Substitutions in a minibinder against a GCN5 N-acetyltransferase

The binder covers a surface of a Bacillales GCN5 N-acetyltransferase where a helix lies beside the end of the chain.

Target sequence: MTNHVTLFPEGAMCIEVGGELAGSMTGLIVDFDPKHPNHTWEEITDNGYIRNHDPNGNTLYIVDIAVRPSFRKFGLGKLMMQAMYHTVIKLGLDRLLGGGRMPGYHKMANQWTPEEYIRKVTEGNTKDPVISFLLRCGRTPLAVVENYLEDAESLNYGALMEWKNPFK

Starting binder, 79 residues: MKIKLILKDKAGLYASAIDEGDKVRIKVSYEKNIVTYPIKKTDKDKNIYEFPNGTKYNLEQFIDIFRIFASAIFDKFLQ

Predicted structure:
């Protein structure tokens, strides 16, 4: 985290409300091949240290987004996401990408594969607190990845959620 | 419905999205720098807009994309 702003300052932001930190978002540029989408969070982010940043890459990869609980329900997550979409367009990148947790999945795993679960959430037949937020921001599922990140509620699956640059 | 969106300022930055029948034309300009994109209307009754890469957006999403694009291109023009 310490070197992230020095390496890629456009990939880090925060929002302050009344002088108080309300949220933050962090990303790096990577070279992503959509024909080989599988990766882990640790692999793509260098275990969160962002040393993998490639200024010649094609994709803005989101490492983390957080809104403090007391500031939720004001649309700050979507605001930060749209600021990152601005960066994608400004830099001529192909897409924004990142893995979403699926914290509701453990409740449905006896009935649905993780791919079926993501499809049901995407269609609006059920809700997931993380995936439904990403869908509202305009991101769409590209793939579901086994063992993406350690997360018991998601049974260690992650959904790669993409925003394609509409002008590329 | 027929879209007409205009963003402009006193310095001469200009962006528009204007309905031309079967498409909406996005234009962003500053001095002699001009960028334009025709956006196909794929279902007029549902206000669905198809961008060159094939992605489709409803009206609310289109308006968001227009504002974000205009802002990003303004930044590039002012560098």
């Amino acid at each position: 985290m310490t070197n992230h702003v020095t390496l890629f300052p456009e990939g880090a932001m925060c929002i302050e409300v009344g002088g108080e930190l309300a949220g933050s978002m962090t990303g790096l540029i990577v070279d992503f091949d959509p024909k080989h989408p599988n990766h882990t969070w640790e692999e793509i982010t260098d275990n969160g240290y962002i040393r993998n940043h490639d200024p010649n890459g094609n994709t803005l990869y989101i490492v983390d987004i957080a809104v403090r609980p007391s500031f939720r329900k004001f649309g700050l997550g979507k605001l930060m996401m749209q600021a990152m979409y601005h960066t994608v367009i400004k830099l001529g990148l192909d897409r924004l990408l990142g893995g979403g947790r699926m914290p509701g999945y453990h409740k449905m795993a006896n009935q649905w594969t993780p791919e079926e679960y993501i499809r049901k959430v995407t269609e609006g037949n059920t809700k997931d607190p993380v995936i439904s937020f990403l869908l509202r921001c305009g991101r769409t599922p590209l793939a579901v990845v086994e063992n993406y990140l350690e997360d018991a509620e998601s049974l260690n699956y992650g959904a790669l959620m993409e925003w394609k640059n509409p002008f590329k | 419905m027929k879209i007409k969106l205009i963003l402009k300022d006193k310095a001469g930055l200009y962006a528009s999205a204007i309905d031309e029948g079967d498409k909406v034309r996005i234009k962003v300009s500053y001095e002699k720098n001009i960028v334009t994109y025709p956006i196909k209307k794929t279902d007029k009754d549902k206000n669905i807009y198809e961008f060159p890469n094939g992605t489709k957006y409803n009206l609310e999403q289109f308006i968001d994309i227009f504002r974000i694009f205009a802002s990003a291109i303004f930044d590039k023009f002012l560098q």

The target's helix presents Lys78, Gln82, Tyr85, His86, Ile89 and Lys90, and its terminal loop adds Asn165, Pro166 and Phe167. The binder lays its own helix along the target's, while its strands and a connecting loop meet Pro166 and Phe167. All structures and outcomes here are computed, not measured. Each mutant is made from, and compared with, the best design so far, called the parent.

1. Predicted affinity after changing Asp64 to Gly is reduced. In the binder's helix, Asp64 forms a salt bridge with target Lys78 and a hydrogen bond with target Gln82. Glycine keeps neither, and binder Lys76 also loses its contact with target Lys90. The missing carboxylate is a likely cause, although glycine may also loosen the helix.

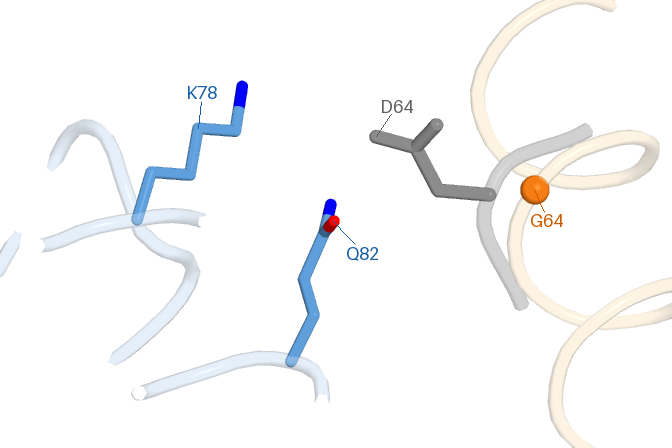
Asp64 to Gly near target Lys78 and Gln82, with the old side chain in gray, the new residue in orange and target residues in blue. Here and below, any dashes link polar atoms that lie close in one sampled model; a bond that most other predictions lack is treated as absent in the text.

2. Applied to this binder, Pro52 to Asn is predicted to be neutral for binding. Either residue only grazes target Pro166 from a binder loop, so there appears to be little to lose or gain. The starting design remains the parent.

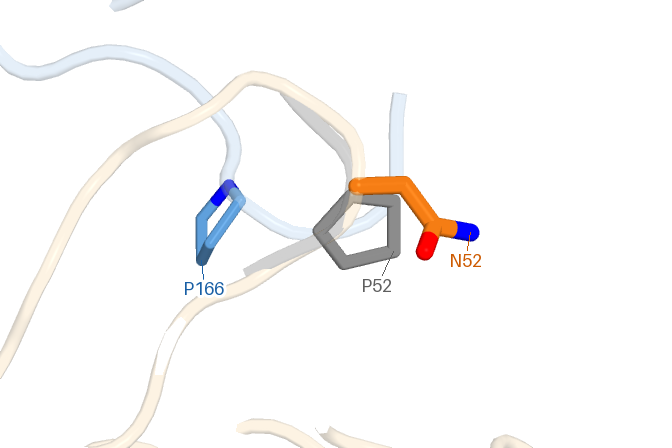
Pro52 to Asn beside target Pro166.

3. Combining Tyr37 to Phe, Phe51 to Arg and Lys76 to Arg seems, in the model, to hurt binding badly. No reliable complex emerges. In the parent, the strand residues Tyr37 and Phe51 rest against target Phe167, Phe51 also meets Pro166, and Lys76 lies against target Lys90. Placing a charge among nonpolar rings is the most suspect change, but it is not tested alone.

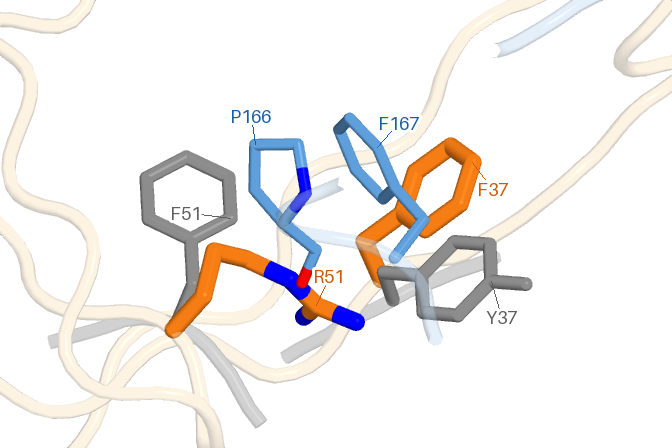
Phe51 to Arg and Tyr37 to Phe near target Pro166 and Phe167, with the mutant laid onto the parent's pose.

4. Computed affinity improves after changing Lys23 to Tyr. Neither residue makes lasting contact with the target from this strand position. Elsewhere, binder Pro52 now rests on target Phe167, and the backbone of binder Asn53 hydrogen bonds with that of target Pro166. Tyrosine suits strands well and may help settle the fold indirectly. This mutant becomes the parent.

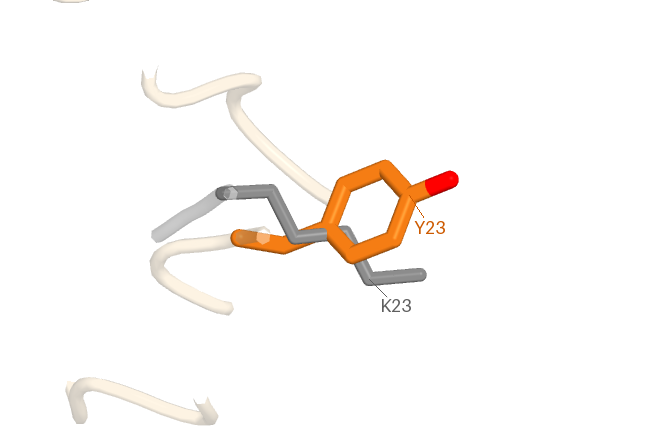
Lys23 to Tyr, with no target residue close enough to be drawn.

5. Together, Asp64 to Pro, Ile68 to Val and Gln79 to Arg are predicted to be severely detrimental. The model cannot place the binder with confidence. Proline removes the carboxylate that pairs with target Lys78 and tends to disrupt helices. Valine shortens a side chain that spans target Gln82, Tyr85 and His86, while the terminal Gln79 only brushes target Lys90. The first two substitutions are plausible causes, though their effects cannot be separated.

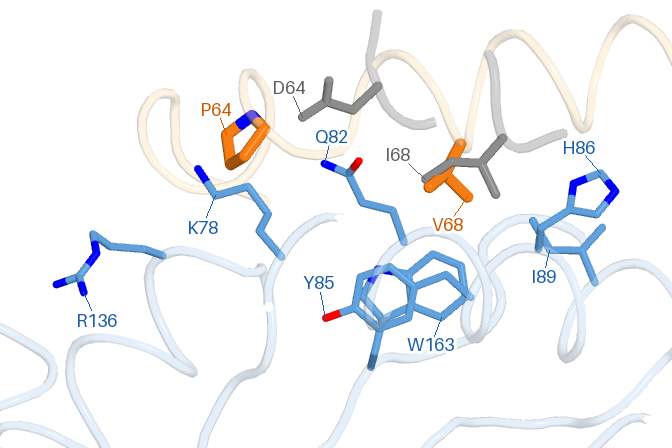
Ile68 to Val and Asp64 to Pro near target Lys78, Gln82, Tyr85, His86 and Ile89.

6. Ser71 to Asn seems to hurt predicted binding. From the binder's helix, serine hydrogen bonds with target His86, whereas asparagine hardly reaches that residue. The backbone of binder Ala72 picks up a hydrogen bond to His86, but binder Pro52 loses target Phe167. The larger amide may fit this spot less well than a compact hydroxyl.

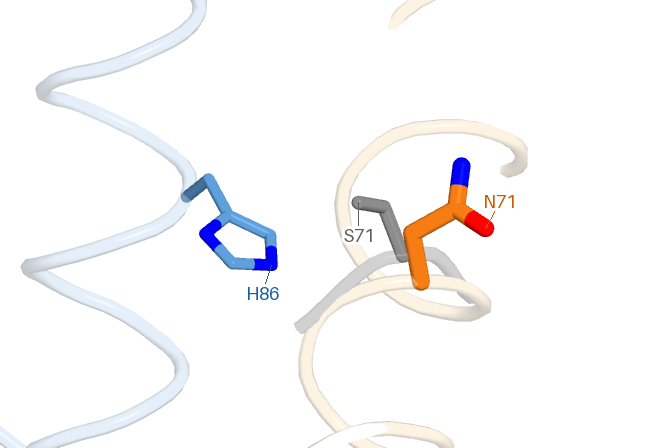
Ser71 to Asn beside target His86.

7. Predicted affinity after changing Lys10 to Asp, Lys27 to Ser and Lys41 to Ile is improved. Position 10 lies in a loop and the others in strands, and none engages the target before or after, so contacts do not explain the gain. Shedding positive charge might ease the approach to a lysine-bearing surface, but no single substitution can be credited. All three pass into the new parent.

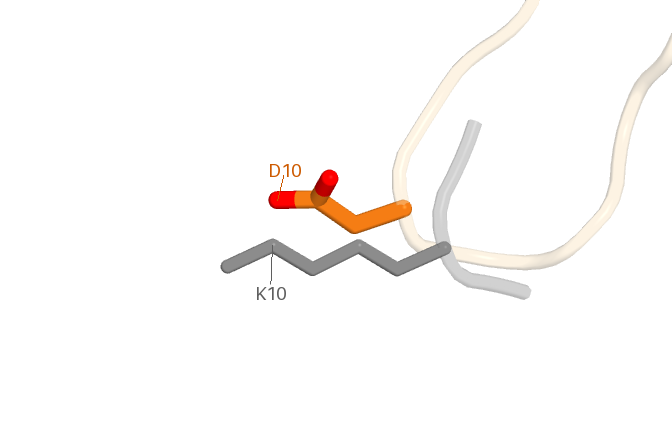
Lys10 to Asp, with no target residue near enough to show.

8. In this background, Lys56 to Tyr is predicted to be beneficial. Neither side chain has a stable target contact. The position sits in a strand next to binder Tyr57, which lies on target Pro166, so the tyrosine could steady that strand, or losing another positive charge could help. The substitution is carried forward.

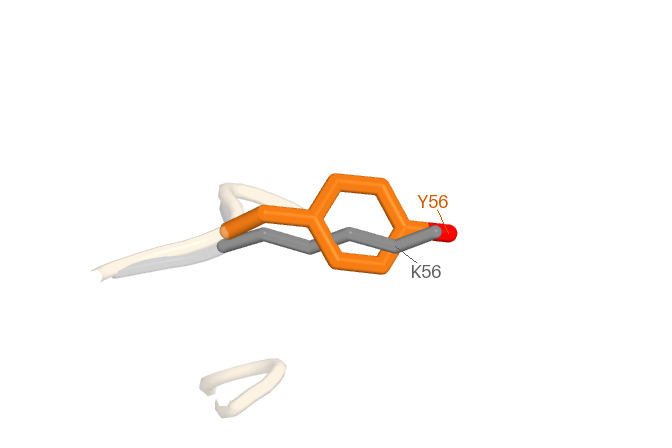
Lys56 to Tyr, with no target residue within drawing range.

9. Tyr49 to Phe seems not to matter for modelled binding. This strand position stays out of contact with the target and keeps its aromatic ring, so the hydroxyl appears dispensable. The parent retains Tyr49.

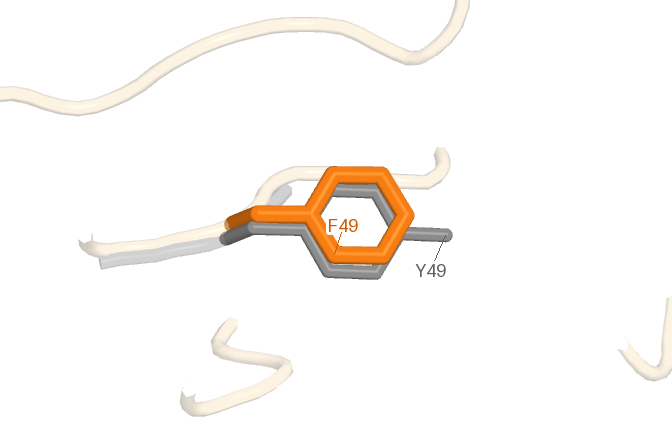
Tyr49 to Phe, with no target residue close enough to appear.

10. Computed affinity is reduced after changing Ile6 to Thr, Pro38 to Glu and Ser71 to Asn. The strand positions 6 and 38 make no lasting target contact. Asn71 and Ala72 form backbone hydrogen bonds with target His86, but the serine hydroxyl is gone, and binder Asp75 loses the salt bridge it makes with target Lys90 in the parent. The result echoes Ser71 to Asn alone, although the other substitutions may contribute.

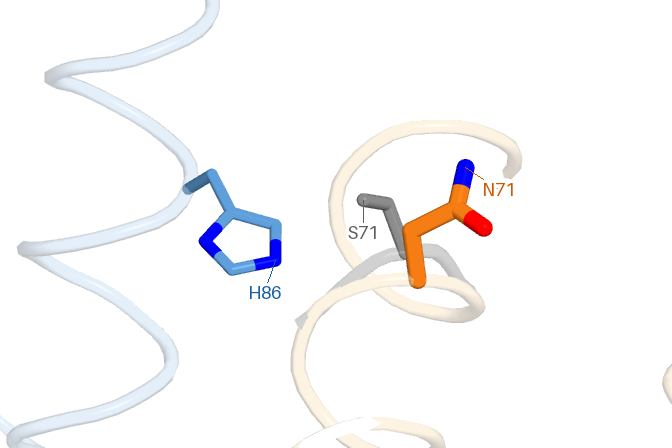
Ser71 to Asn in the triple mutant, beside target His86.

11. Phe69 to His is predicted to be highly detrimental. The mutant has no dependable binding pose. Phe69 reaches from the binder's helix to target Ile89 and Phe167, linking the helical and loop parts of the site. Histidine is also a ring, but it is smaller and polar, and probably a poor partner for these hydrophobic side chains.

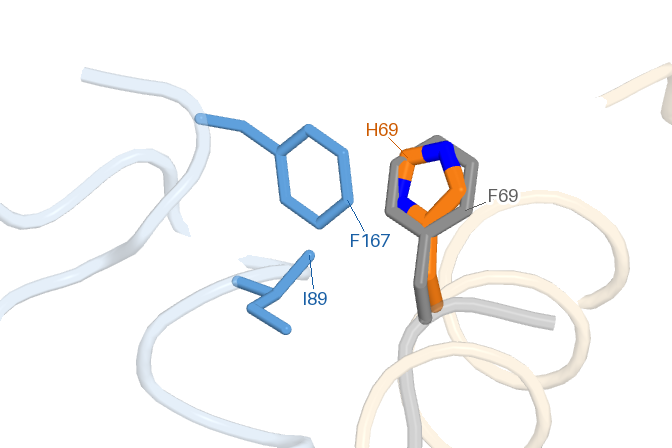
Phe69 to His near target Ile89 and Phe167.

12. Glu60 to Lys seems to make little difference to predicted binding. The glutamate, in the binder's helix, has no persistent target contact, while the lysine comes close to the like charge of target Lys78. Flexible side chains at the rim may tolerate such an approach. The parent keeps Glu60.

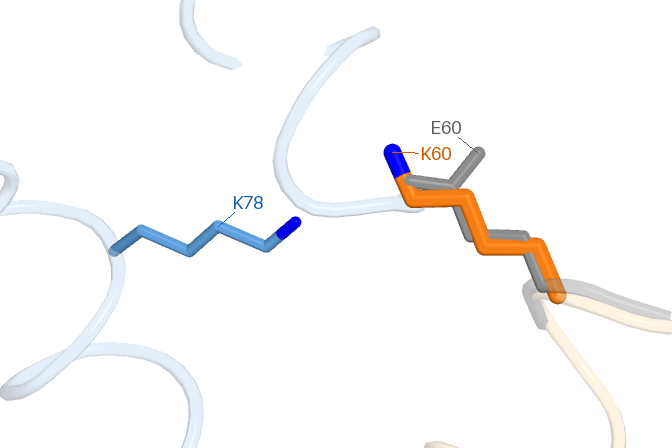
Glu60 to Lys near target Lys78.

13. Predicted affinity falls sharply after changing Ala11 to Asn, Ser71 to Leu and Ile73 to Phe. Leucine cannot donate a hydrogen bond to target His86 as serine does, and makes only glancing contact. Binder Ile26 also loses target Phe167, Arg67 loses a hydrogen bond to Gln82, and Lys76 loses Lys90. Loop position 11 and helix position 73 do not engage the target, but could alter the fold, so leucine may not be solely responsible.

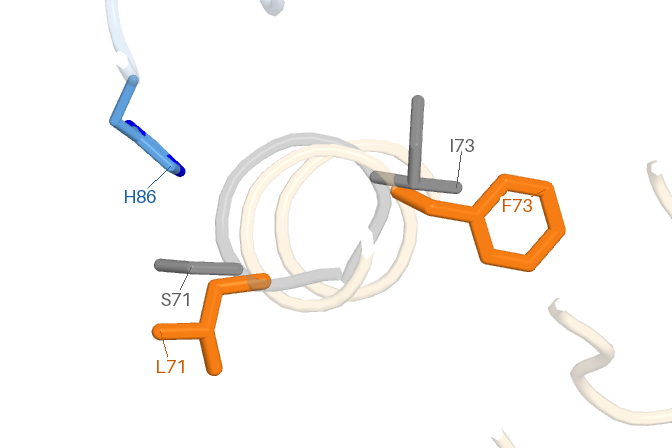
Ser71 to Leu and Ile73 to Phe, with target His86.

14. Applied together, Asn53 to His, Ile68 to Val and Ala72 to Leu are predicted to be strongly detrimental. No convincing complex forms. In the parent, the loop residue Asn53 hydrogen bonds with the backbone of target Asn165 and Pro166, Ile68 lies along the target's helix, and Ala72 nestles among target His86, Ile89 and Lys90. Leucine may overfill that space, but either of the other changes could also disturb the fit.

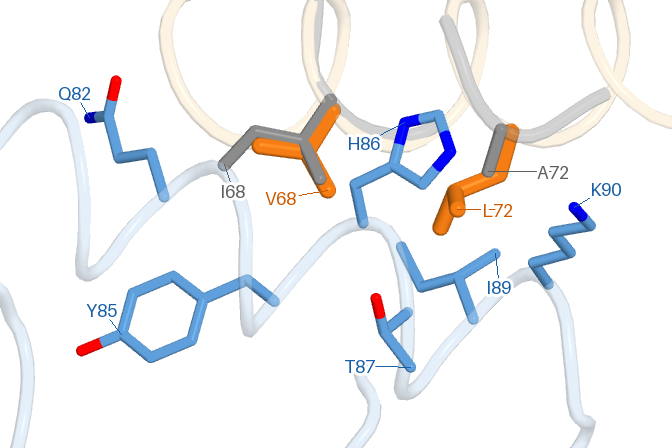
Ile68 to Val and Ala72 to Leu near target Gln82, Tyr85, His86, Ile89 and Lys90, with the mutant laid onto the parent's pose.

15. Phe51 to Trp seems to hurt modelled binding greatly. The binder's placement becomes uncertain. Phe51 fits against target Pro166 and Phe167, and tryptophan keeps the aromatic character while adding bulk. Taken with the arginine mutant, this suggests a site that suits both the size and the nonpolar face of phenylalanine.

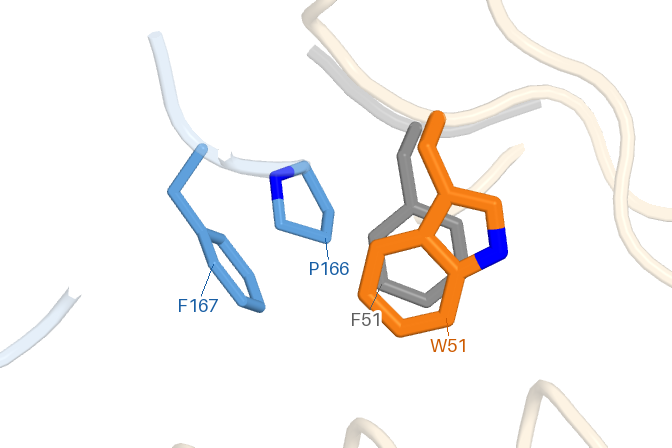
Phe51 to Trp near target Pro166 and Phe167.

16. Computed affinity is greatly reduced after changing Tyr37 to Thr, Pro52 to Glu and Tyr57 to Phe. The model finds no trustworthy pose. In the parent, Tyr37 and Pro52 contact target Phe167, and Tyr57 contacts Pro166. Removing a ring, adding a charge and deleting a hydroxyl all alter the cradle around the target's loop, and their shares of the loss are unknown.

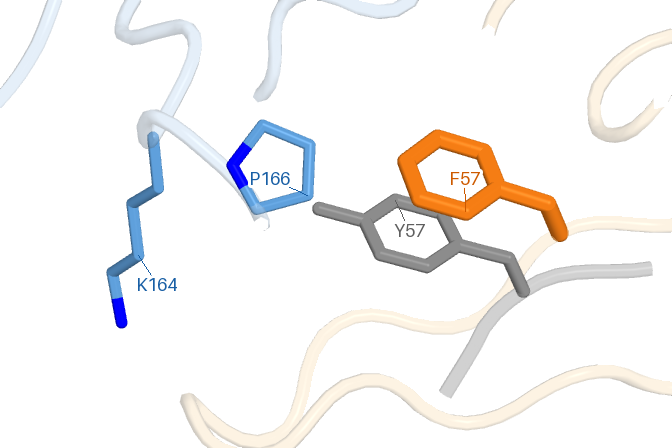
Tyr57 to Phe near target Lys164 and Pro166.

17. Ser71 to Gln is predicted to be very detrimental. Glutamine lies against target His86 without reproducing serine's hydrogen bond, and binder Asp75 loses its salt bridge with target Lys90. As with asparagine and leucine, a larger side chain seems to upset the close fit at His86, even when it is polar.

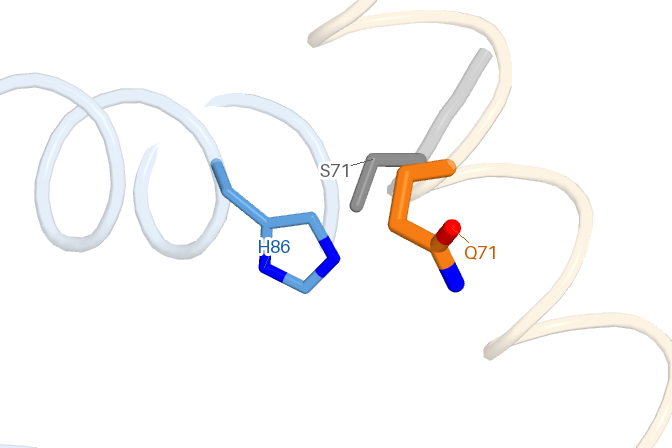
Ser71 to Gln beside target His86.

18. Combining Arg67 to Lys, Ser71 to Gln and Ala72 to Leu seems to damage predicted binding severely. The complex is not modelled with confidence. Lysine replaces the guanidinium group at a position that hydrogen bonds with target Gln82, and the other substitutions enlarge small residues facing target His86. Gln71 is already costly alone, so the effects of Lys67 and Leu72 remain unresolved.

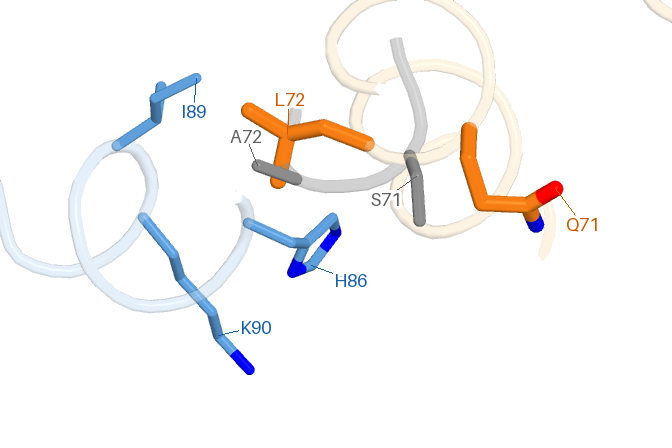
Ala72 to Leu and Ser71 to Gln near target His86, Ile89 and Lys90.

The best design is mutant 8, which carries Lys10 to Asp, Lys23 to Tyr, Lys27 to Ser, Lys41 to Ile and Lys56 to Tyr. It is predicted to bind far better than the starting design, with a confidently modelled interface.

Final binder: MKIKLILKDDAGLYASAIDEGDYVRISVSYEKNIVTYPIKITDKDKNIYEFPNGTYYNLEQFIDIFRIFASAIFDKFLQ

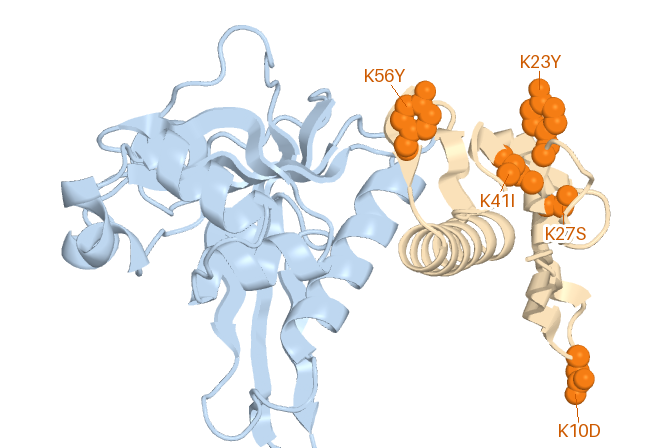
The final complex, with the target in pale blue, the binder in pale orange and side chains that differ from the start as orange spheres.

Against this target, the predictions favor a snug, largely nonpolar cradle for Pro166 and Phe167. The binder builds it from Ile26, Tyr37, Phe51, Pro52, Tyr57, Ile65 and Phe69, with Asn53 hydrogen bonding to the target's backbone. Phenylalanine is preferred at 51 and 69, where added bulk and added polarity, respectively, are best avoided.

Along the target's helix, the predictions favor an acidic residue at binder position 64 for Lys78 and Gln82, and a small hydroxyl side chain at 71 for His86. Glycine or proline at 64 and larger residues at 71 fare poorly. Ile68 and the small Ala72 provide close packing and are worth keeping, though they are changed only in combinations. Arg67 pairs with target Gln82, and Asp75 with His86 and Lys90. Every predicted gain comes from leaving these contact residues in place and replacing binder lysines outside the interface.